# Reviewing a nanobody design against Treponema BamD

The target is BamD from Treponema, an outer membrane protein assembly factor of the BamD/ComL family. The sequence used here may represent just one domain.

Target sequence: MKVTSIKKIFITLALAAVFASCASTPKEIPQDLTAQELIQKGQTEFENGRYKASLRYYNAVTERFAGEPAVYVEATYEIGHLFMKQKKYDKAEAVFQDLIDLYAAAQPGTLPGSYRKLSELEMEKIQAKKQ

Starting nanobody (VHH): QVQLVESGGRLVQTGGSLRLSCAASGDTSGTVIMGWFRQAPGKEREFVAAILGRTGLTYYADSVAGRFTISRDNAKNTVALQMNSLKPEDTAIYYCAAVVRLPSGPIVFYWGQGTQVTVSS

Here is the predicted structure of the unmutated complex.
């Protein structure tokens, strides 16, 4: 903000700030966040109905922690769930089916098993919606 | 049947980079995942990287995450593995794999011939 009547302030510069009201989360998500912190931020944005921002946090998990099975399958499942909430059933189906196929190809015990069953249940919900 | 042909394996120095390529041909319908595995001397074949067929999401073994990048070009039916910050322990034969779901339901793997990567100190 610039004050025309008096010359101050940092204020203002804004910088930047002037257009800071966001329709979406800033593009740069801090690189030092843990997987757990990213997941929590994704959940918070989801609960507040900010689905684009939620997706960005979950994508950051799948991109940055693609070598950590538990957080990877959790974040991938949440991306599918996010599409379900938005009623984007074709996109949700693609995510859940990819996850089911990953479990089918993986060696037993290399992935946490809960997200396979959750994905199968979500696929059943999608098929019921197509009736 | 899917046929897979790898290329790009060679000798590189520690810290170097290398790009492997895999061309897929034949009946690629039913392919649900493409990926890379590797086998070091005296060891079991181990998973390296995969790309999921519908979403394009990528998944990596912990030992290579952050250093290797899998990508695909659907127009050319190719999958690539960009390997950066190579270490001697990355020395192995690298195999391209296609994971196919048969119409009857089972998952099967098709493998390429392998390409040798050697990382010297």
């Amino acid at each position: 903000m610039k004050v025309t009547s008096i010359k101050k302030i940092f204020i203002t510069l804004a910088l930047a700030a002037v257009f800071a009201s966001c329709a979406s989360t800033p593009k740069e998500i801090p690189q030092d966040l843990t997987a757990q912190e990213l997941i929590q931020k994704g959940q918070t944005e989801f609960e507040n109905g900010r689905y684009k921002a939620s997706l960005r946090y979950y994508n950051a998990v799948t991109e940055r922690f693609a070598g950590e099975p538990a957080v990877y399958v959790e974040a991938t499942y949440e991306i599918g769930h996010l599409f379900m909430k938005q009623k984007k059933y074709d996109k949700a189906e693609a995510v859940f089916q990819d996850l089911i196929d990953l479990y089918a190809a993986a060696q037993p015990g290399t992935l946490p098993g809960s997200y396979r069953k959750l994905s199968e249940l979500e696929m059943e919900k999608i098929q019921a919606k197509k009736q | 049947q899917v046929q897979l042909v790898e290329s790009g394996g060679r000798l590189v120095q520690t810290g170097g980079s290398l790009r492997l390529s895999c061309a897929a041909s034949g009946d690629t319908s039913g392919t649900v995942i493409m990926g890379w595995f590797r086998q070091a001397p005296g060891k079991e074949r181990e998973f390296v990287a995969a790309i999921l067929g519908r979403t394009g999401l990528t998944y990596y073994a912990d030992s290579v995450a952050g250093r290797f990048t899998i990508s695909r070009d659907n127009a050319k039916n190719t999958v690539a593995l960009q390997m950066n910050s190579l270490k001697p322990e990355d020395t192995a034969i690298y195999y391209c794999a296609a994971v196919v779901r048969l119409p009857s339901g089972p998952i099967v793997f098709y493998w390429g011939q392998g390409t040798q990567v050697t990382v010297s100190s």

Residues are numbered sequentially along each chain, without an antibody numbering scheme. All structures and binding effects described here are inferred by computation, and none is measured.

The site is mostly helical. It includes the target's stretch from Ala94 to Ala105, with acidic Asp98 and Asp101 among nonpolar neighbours, and an adjoining patch around Ala66 and Tyr72. The nanobody meets the first with all three CDR loops, and the second with CDR2 and framework residue Tyr60. Each round compares one edit with the parent sequence, the best design up to that point.

## Round 1: Position 32

Phenylalanine in place of the binder's Val32 is predicted to diminish binding sharply. This CDR1 valine rests against the target's Asp101, whereas the variant cannot be docked reliably. A small branched side chain may fit a space that is too tight for an aromatic ring. The starting design remains the parent sequence.

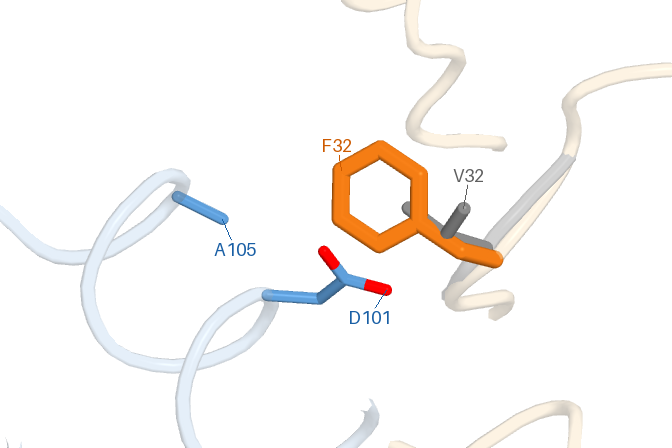
Phenylalanine (orange) in place of the binder's Val32 (gray), with the target's Asp101 and Ala105 (blue). Each close-up shows one of several predicted models, with close polar atoms joined by dashes; the description keeps to bonds found in a majority of the models.

## Round 2: Position 53

With leucine in place of the binder's Gly53, predicted binding is improved. Both residues only graze the target's Asp98 from CDR2, and the binder's Ile33 loses its contact with the target's Leu102, so the contacts do not explain the gain. Leucine may restrain a loop that glycine leaves flexible. Leu53 joins the parent sequence.

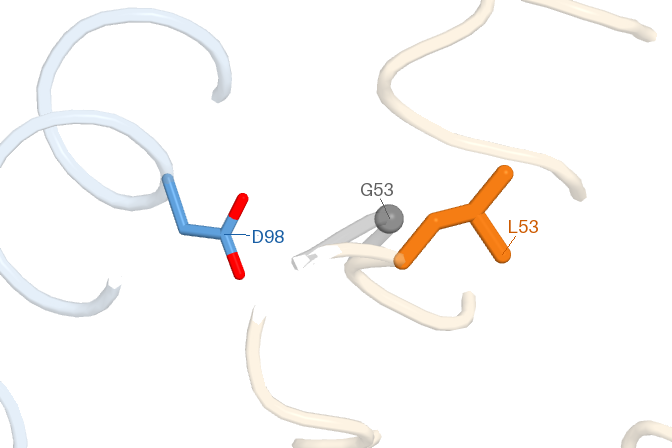
Leucine in place of the binder's Gly53, with the target's Asp98.

## Round 3: Position 109

Tyrosine in place of the binder's Phe109 lowers predicted affinity. The CDR3 phenylalanine lies against the target's Ala105, while tyrosine forms a hydrogen bond to that residue's backbone instead. A hydroxyl must shed water to make such a bond, and here it may not repay the loss of nonpolar contact. Phe109 stays.

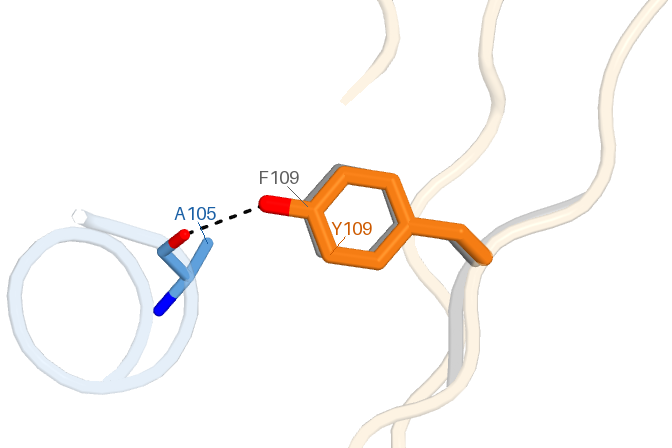
Tyrosine in place of the binder's Phe109, with the target's Ala105.

## Round 4: Position 54

A variant with histidine in place of the binder's Arg54 is predicted to bind worse. In the parent sequence, this CDR2 arginine lies along the target's Ala94, Gln97 and Asp98, makes a backbone hydrogen bond to Asp98, and forms salt bridges with Asp98 and Asp101.

Histidine keeps the packing and the backbone bond, but offers a hydrogen bond to Asp98 instead of the salt bridges. Being shorter and mostly neutral, it probably suits this acidic pair less well. The edit is dropped.

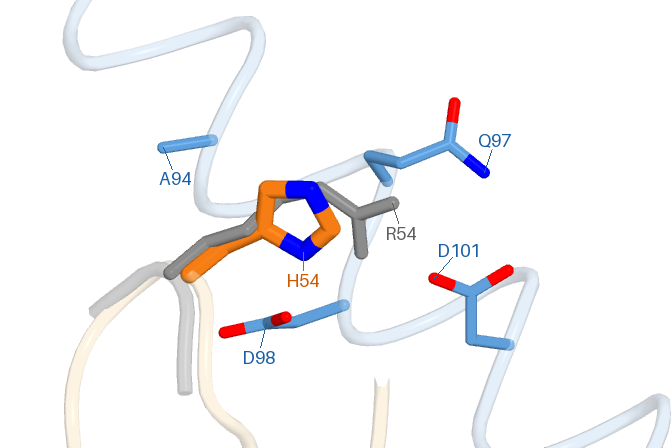
Histidine in place of the binder's Arg54, with the target's Ala94, Gln97, Asp98 and Asp101.

## Round 5: Position 53

Valine in place of the binder's Leu53 greatly reduces predicted binding. Leucine merely brushes the target's Asp98, yet with valine no dependable complex emerges. Valine branches right beside the backbone, unlike leucine or glycine, and may disfavor the shape CDR2 needs. Leu53 is retained.

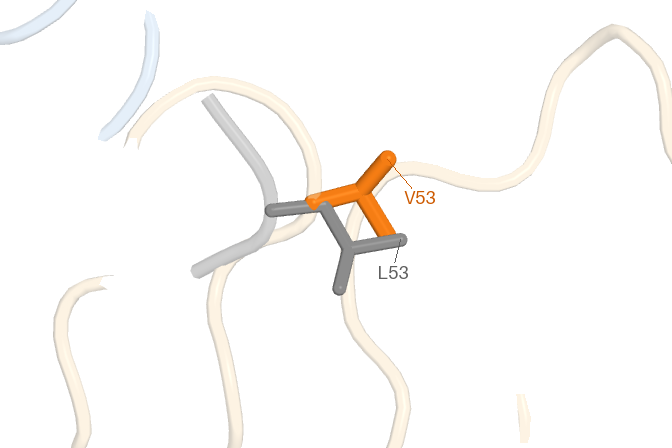
Valine in place of the binder's Leu53, with no target residue near enough to show.

## Round 6: Position 59

Predicted affinity is far lower with methionine in place of the binder's Tyr59. This CDR2 tyrosine nestles against the target's Ala66, Pro69 and Tyr72, and without it the nanobody's placement becomes uncertain. A broad, rigid ring probably covers this largely nonpolar patch better than a slender, flexible chain. The parent sequence keeps Tyr59.

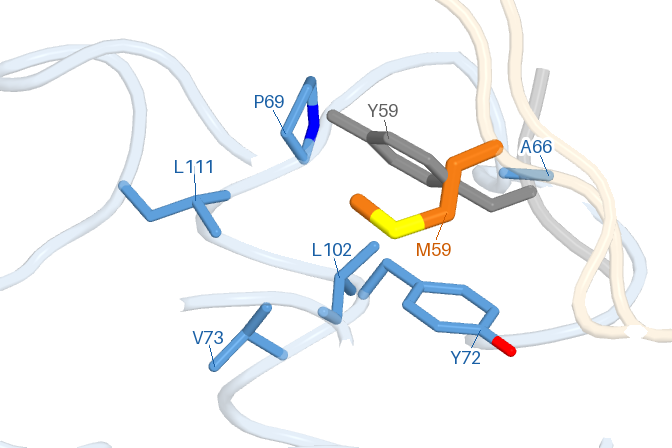
Methionine in place of the binder's Tyr59, with the target's Ala66, Pro69, Tyr72, Val73, Leu102 and Leu111.

## Round 7: Position 34

Phenylalanine in place of the binder's Met34 is predicted to boost binding. Neither side chain makes lasting contact with the target, so any benefit is presumably indirect. This CDR1 position usually points into a nanobody's core, where a ring could steady the loop bearing Val32 and Ile33. Phe34 is carried forward alongside Leu53.

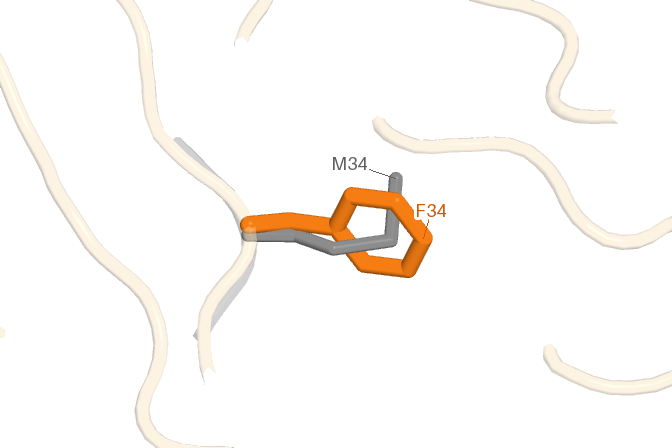
Phenylalanine in place of the binder's Met34, with no target residue within drawing range.

## Round 8: Position 109

Tyrosine in place of the binder's Phe109, now in the parent sequence carrying Phe34, is again predicted to diminish binding. As in round 3, packing against the target's Ala105 gives way to a hydrogen bond with its backbone. The repeat supports the inference that a nonpolar ring serves better here, and Phe109 remains.

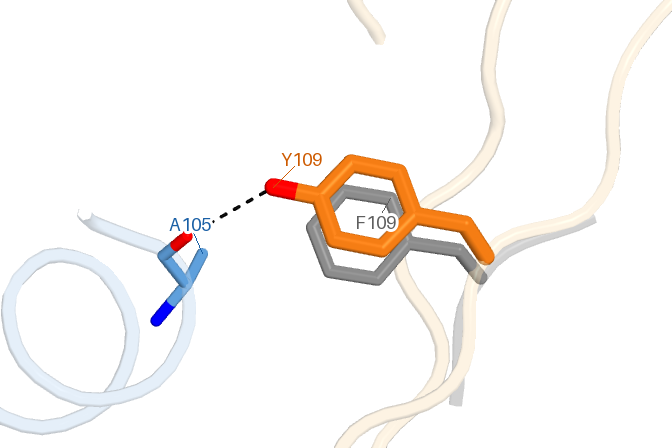
Tyrosine in place of the binder's Phe109, shown beside the target's Ala105.

## Round 9: Position 57

With phenylalanine in place of the binder's Leu57, the nanobody is predicted to bind much worse. The CDR2 leucine only skims the target's Thr62, Tyr72 and Thr76. Phenylalanine presses against the target's Ala66, Tyr72 and Leu102, and the nanobody shifts.

In the new pose, the binder's Ile33 reaches the target's Ala105, and its Phe47 gains packing and a backbone hydrogen bond with the target's Gln107. However, the binder's Arg54 loses its packing against the target's Ala94 and Gln97 and its backbone bond to Asp98. The new contacts seem a poor exchange for that anchoring, and Leu57 stays.

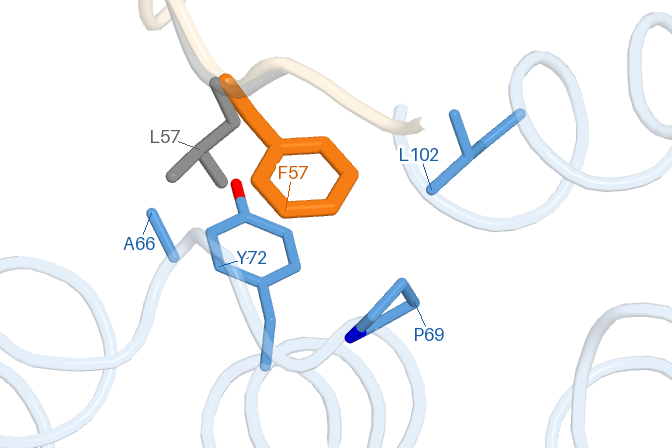
Phenylalanine in place of the binder's Leu57, with the old binder laid onto the new pose and the target's Ala66, Pro69, Tyr72 and Leu102.

## Round 10: Position 54

Proline in place of the binder's Arg54 brings a steep fall in predicted affinity. The variant has no trustworthy bound arrangement. Proline lacks the charge for arginine's salt bridges to the target's Asp98 and Asp101. It also has no backbone NH and restricts the loop, which may compound the loss. The edit is discarded.

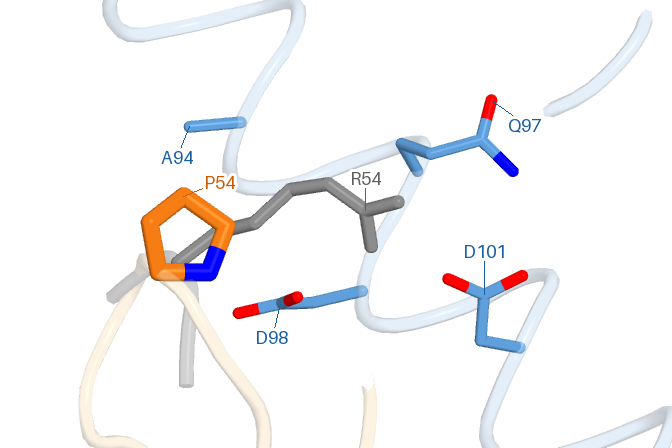
Proline in place of the binder's Arg54, laid onto the earlier design's pose, with the target's Ala94, Gln97, Asp98 and Asp101.

## Round 11: Position 57

Predicted binding is severely reduced by glutamate in place of the binder's Leu57. Leucine's light contacts with the target's Thr62, Tyr72 and Thr76 give way to an unresolved pose. A negative charge may be unwelcome near the target's Asp98. Together with round 9, this suggests that the position wants an uncharged side chain of moderate size, so leucine is kept.

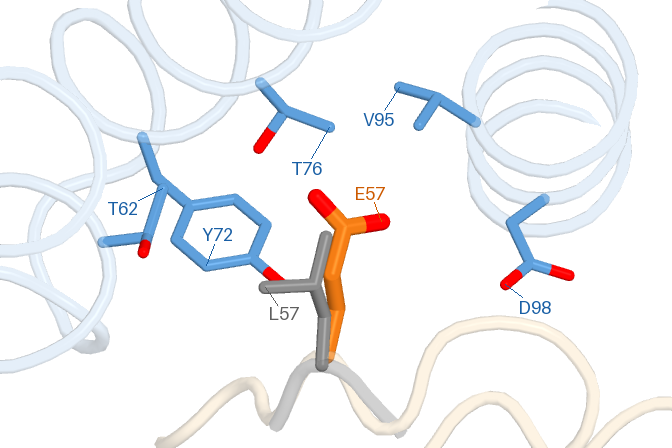
Glutamate in place of the binder's Leu57, laid onto the earlier design's pose, with the target's Thr62, Tyr72, Thr76, Val95 and Asp98.

## Round 12: Position 52

Isoleucine in place of the binder's Leu52 is predicted to diminish binding substantially. This CDR2 leucine sits against the target's Asp98, but its isomer yields no convincing complex. Since size and hydrophobicity hardly change, shape is the likely cause: earlier branching may crowd the loop or spoil the fit. The parent sequence is unaltered.

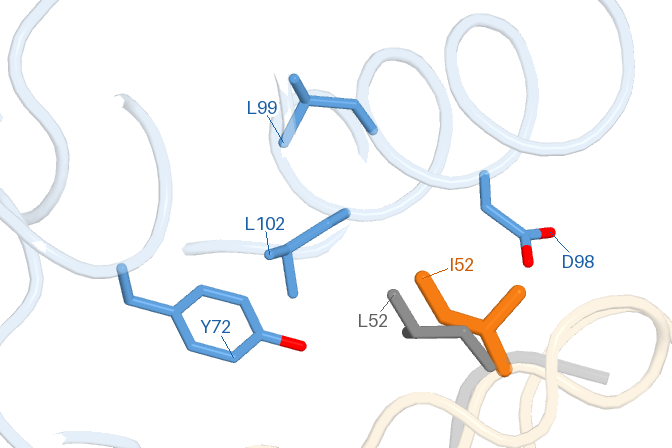
Isoleucine in place of the binder's Leu52, laid onto the earlier design's pose, with the target's Tyr72, Asp98, Leu99 and Leu102.

## Round 13: Position 109

Leucine in place of the binder's Phe109 leaves predicted affinity much lower. Phenylalanine reaches the target's Ala105, while leucine holds no consistent contact. Leucine is nonpolar but probably too short, whereas tyrosine has the reach but adds a polar tip. Phe109 is retained.

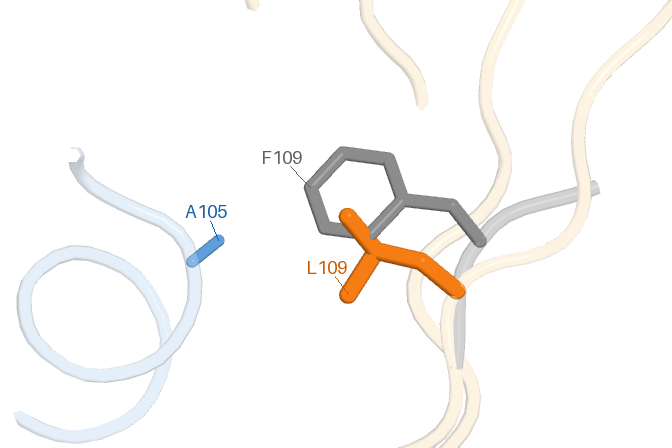
Leucine in place of the binder's Phe109, with the target's Ala105.

## Round 14: Position 54

The variant with lysine in place of the binder's Arg54 is predicted to bind far worse. Lysine preserves the packing against the target's Ala94, Gln97 and Asp98 and the backbone bond to Asp98, but the salt bridges to Asp98 and Asp101 disappear. Positive charge alone appears insufficient. Arginine's broad guanidinium group can probably span the aspartates in a way that lysine's compact amine cannot, and Arg54 stays.

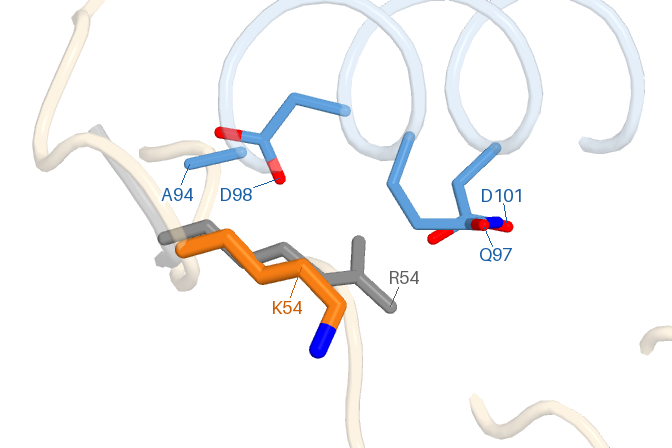
Lysine in place of the binder's Arg54, with the target's Ala94, Gln97, Asp98 and Asp101.

## Round 15: Position 54

For tyrosine in place of the binder's Arg54, predicted binding is strongly reduced. Like lysine, it retains the packing against the target's Ala94, Gln97 and Asp98 and the backbone bond, but makes no salt bridge. Covering the same surface thus seems inadequate without engaging the acids. Histidine's extra hydrogen bond to Asp98 may explain its smaller penalty in round 4. The parent sequence keeps arginine.

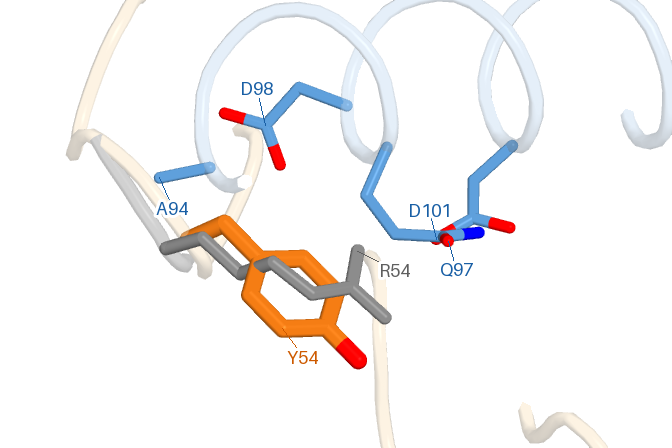
Tyrosine in place of the binder's Arg54, with the target's Ala94, Gln97, Asp98 and Asp101.

## Round 16: Position 30

With serine in place of the binder's Gly30, predicted affinity is higher. Neither residue engages the target persistently, so the contacts leave this result unexplained. Serine may limit the flexibility of CDR1 just ahead of Val32 and Ile33. Ser30 enters the parent sequence.

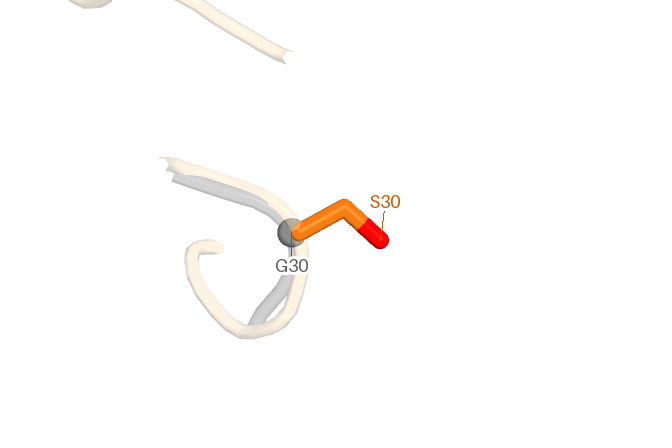
Serine in place of the binder's Gly30, with no target residue close enough to appear.

## The resulting design

The best design overall comes from round 16 and carries Ser30, Phe34 and Leu53. It is predicted to bind far better than the starting nanobody, and its interface is modelled with confidence.

Final nanobody: QVQLVESGGRLVQTGGSLRLSCAASGDTSSTVIFGWFRQAPGKEREFVAAILLRTGLTYYADSVAGRFTISRDNAKNTVALQMNSLKPEDTAIYYCAAVVRLPSGPIVFYWGQGTQVTVSS

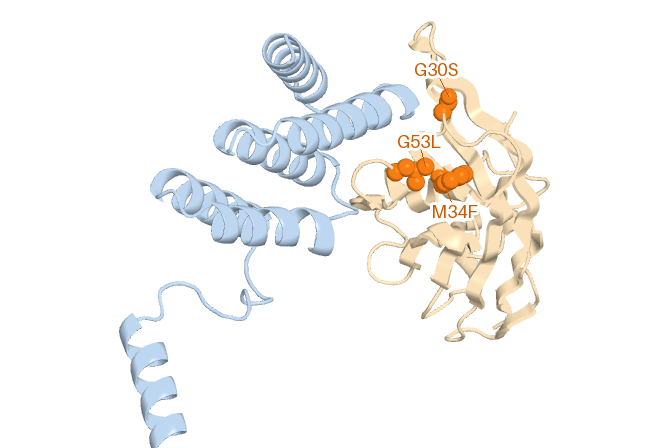
The whole final complex, with the target in pale blue, the binder in pale orange and the side chains that differ from the start as orange spheres.

## What this target wants from a binder

The predictions favor an interface centred on the target's Asp98 and Asp101. Binder position 54 needs arginine to bridge them, supported by Thr55 hydrogen bonding to Asp98 and by the binder's Arg101 pairing with the target's Asp101. Thr55 and Arg101 are never varied here, so their value is inferred from contacts alone.

Around this centre, the predictions favor closely fitting, largely nonpolar side chains: valine at binder position 32, leucine at 52 and 57, and phenylalanine at 109 against the target's Ala105. Position 59 favors tyrosine, which in the final model meets the target's Tyr72, Leu102 and Leu111. Nearby, the binder's Thr58 and Tyr60 make backbone hydrogen bonds to the target's Tyr72 and Ala66, respectively.

The predictions argue against replacing Arg54, even with lysine, and against aromatic bulk at binder positions 32 and 57. They also disfavor negative charge at 57, branching beside the backbone at 52 and 53, methionine at 59, and a hydroxyl or shorter side chain at 109. All the predicted gains come from Ser30, Phe34 and Leu53, which have little or no target contact. This suggests preserving the direct contacts and refining the residues that shape the loops behind them.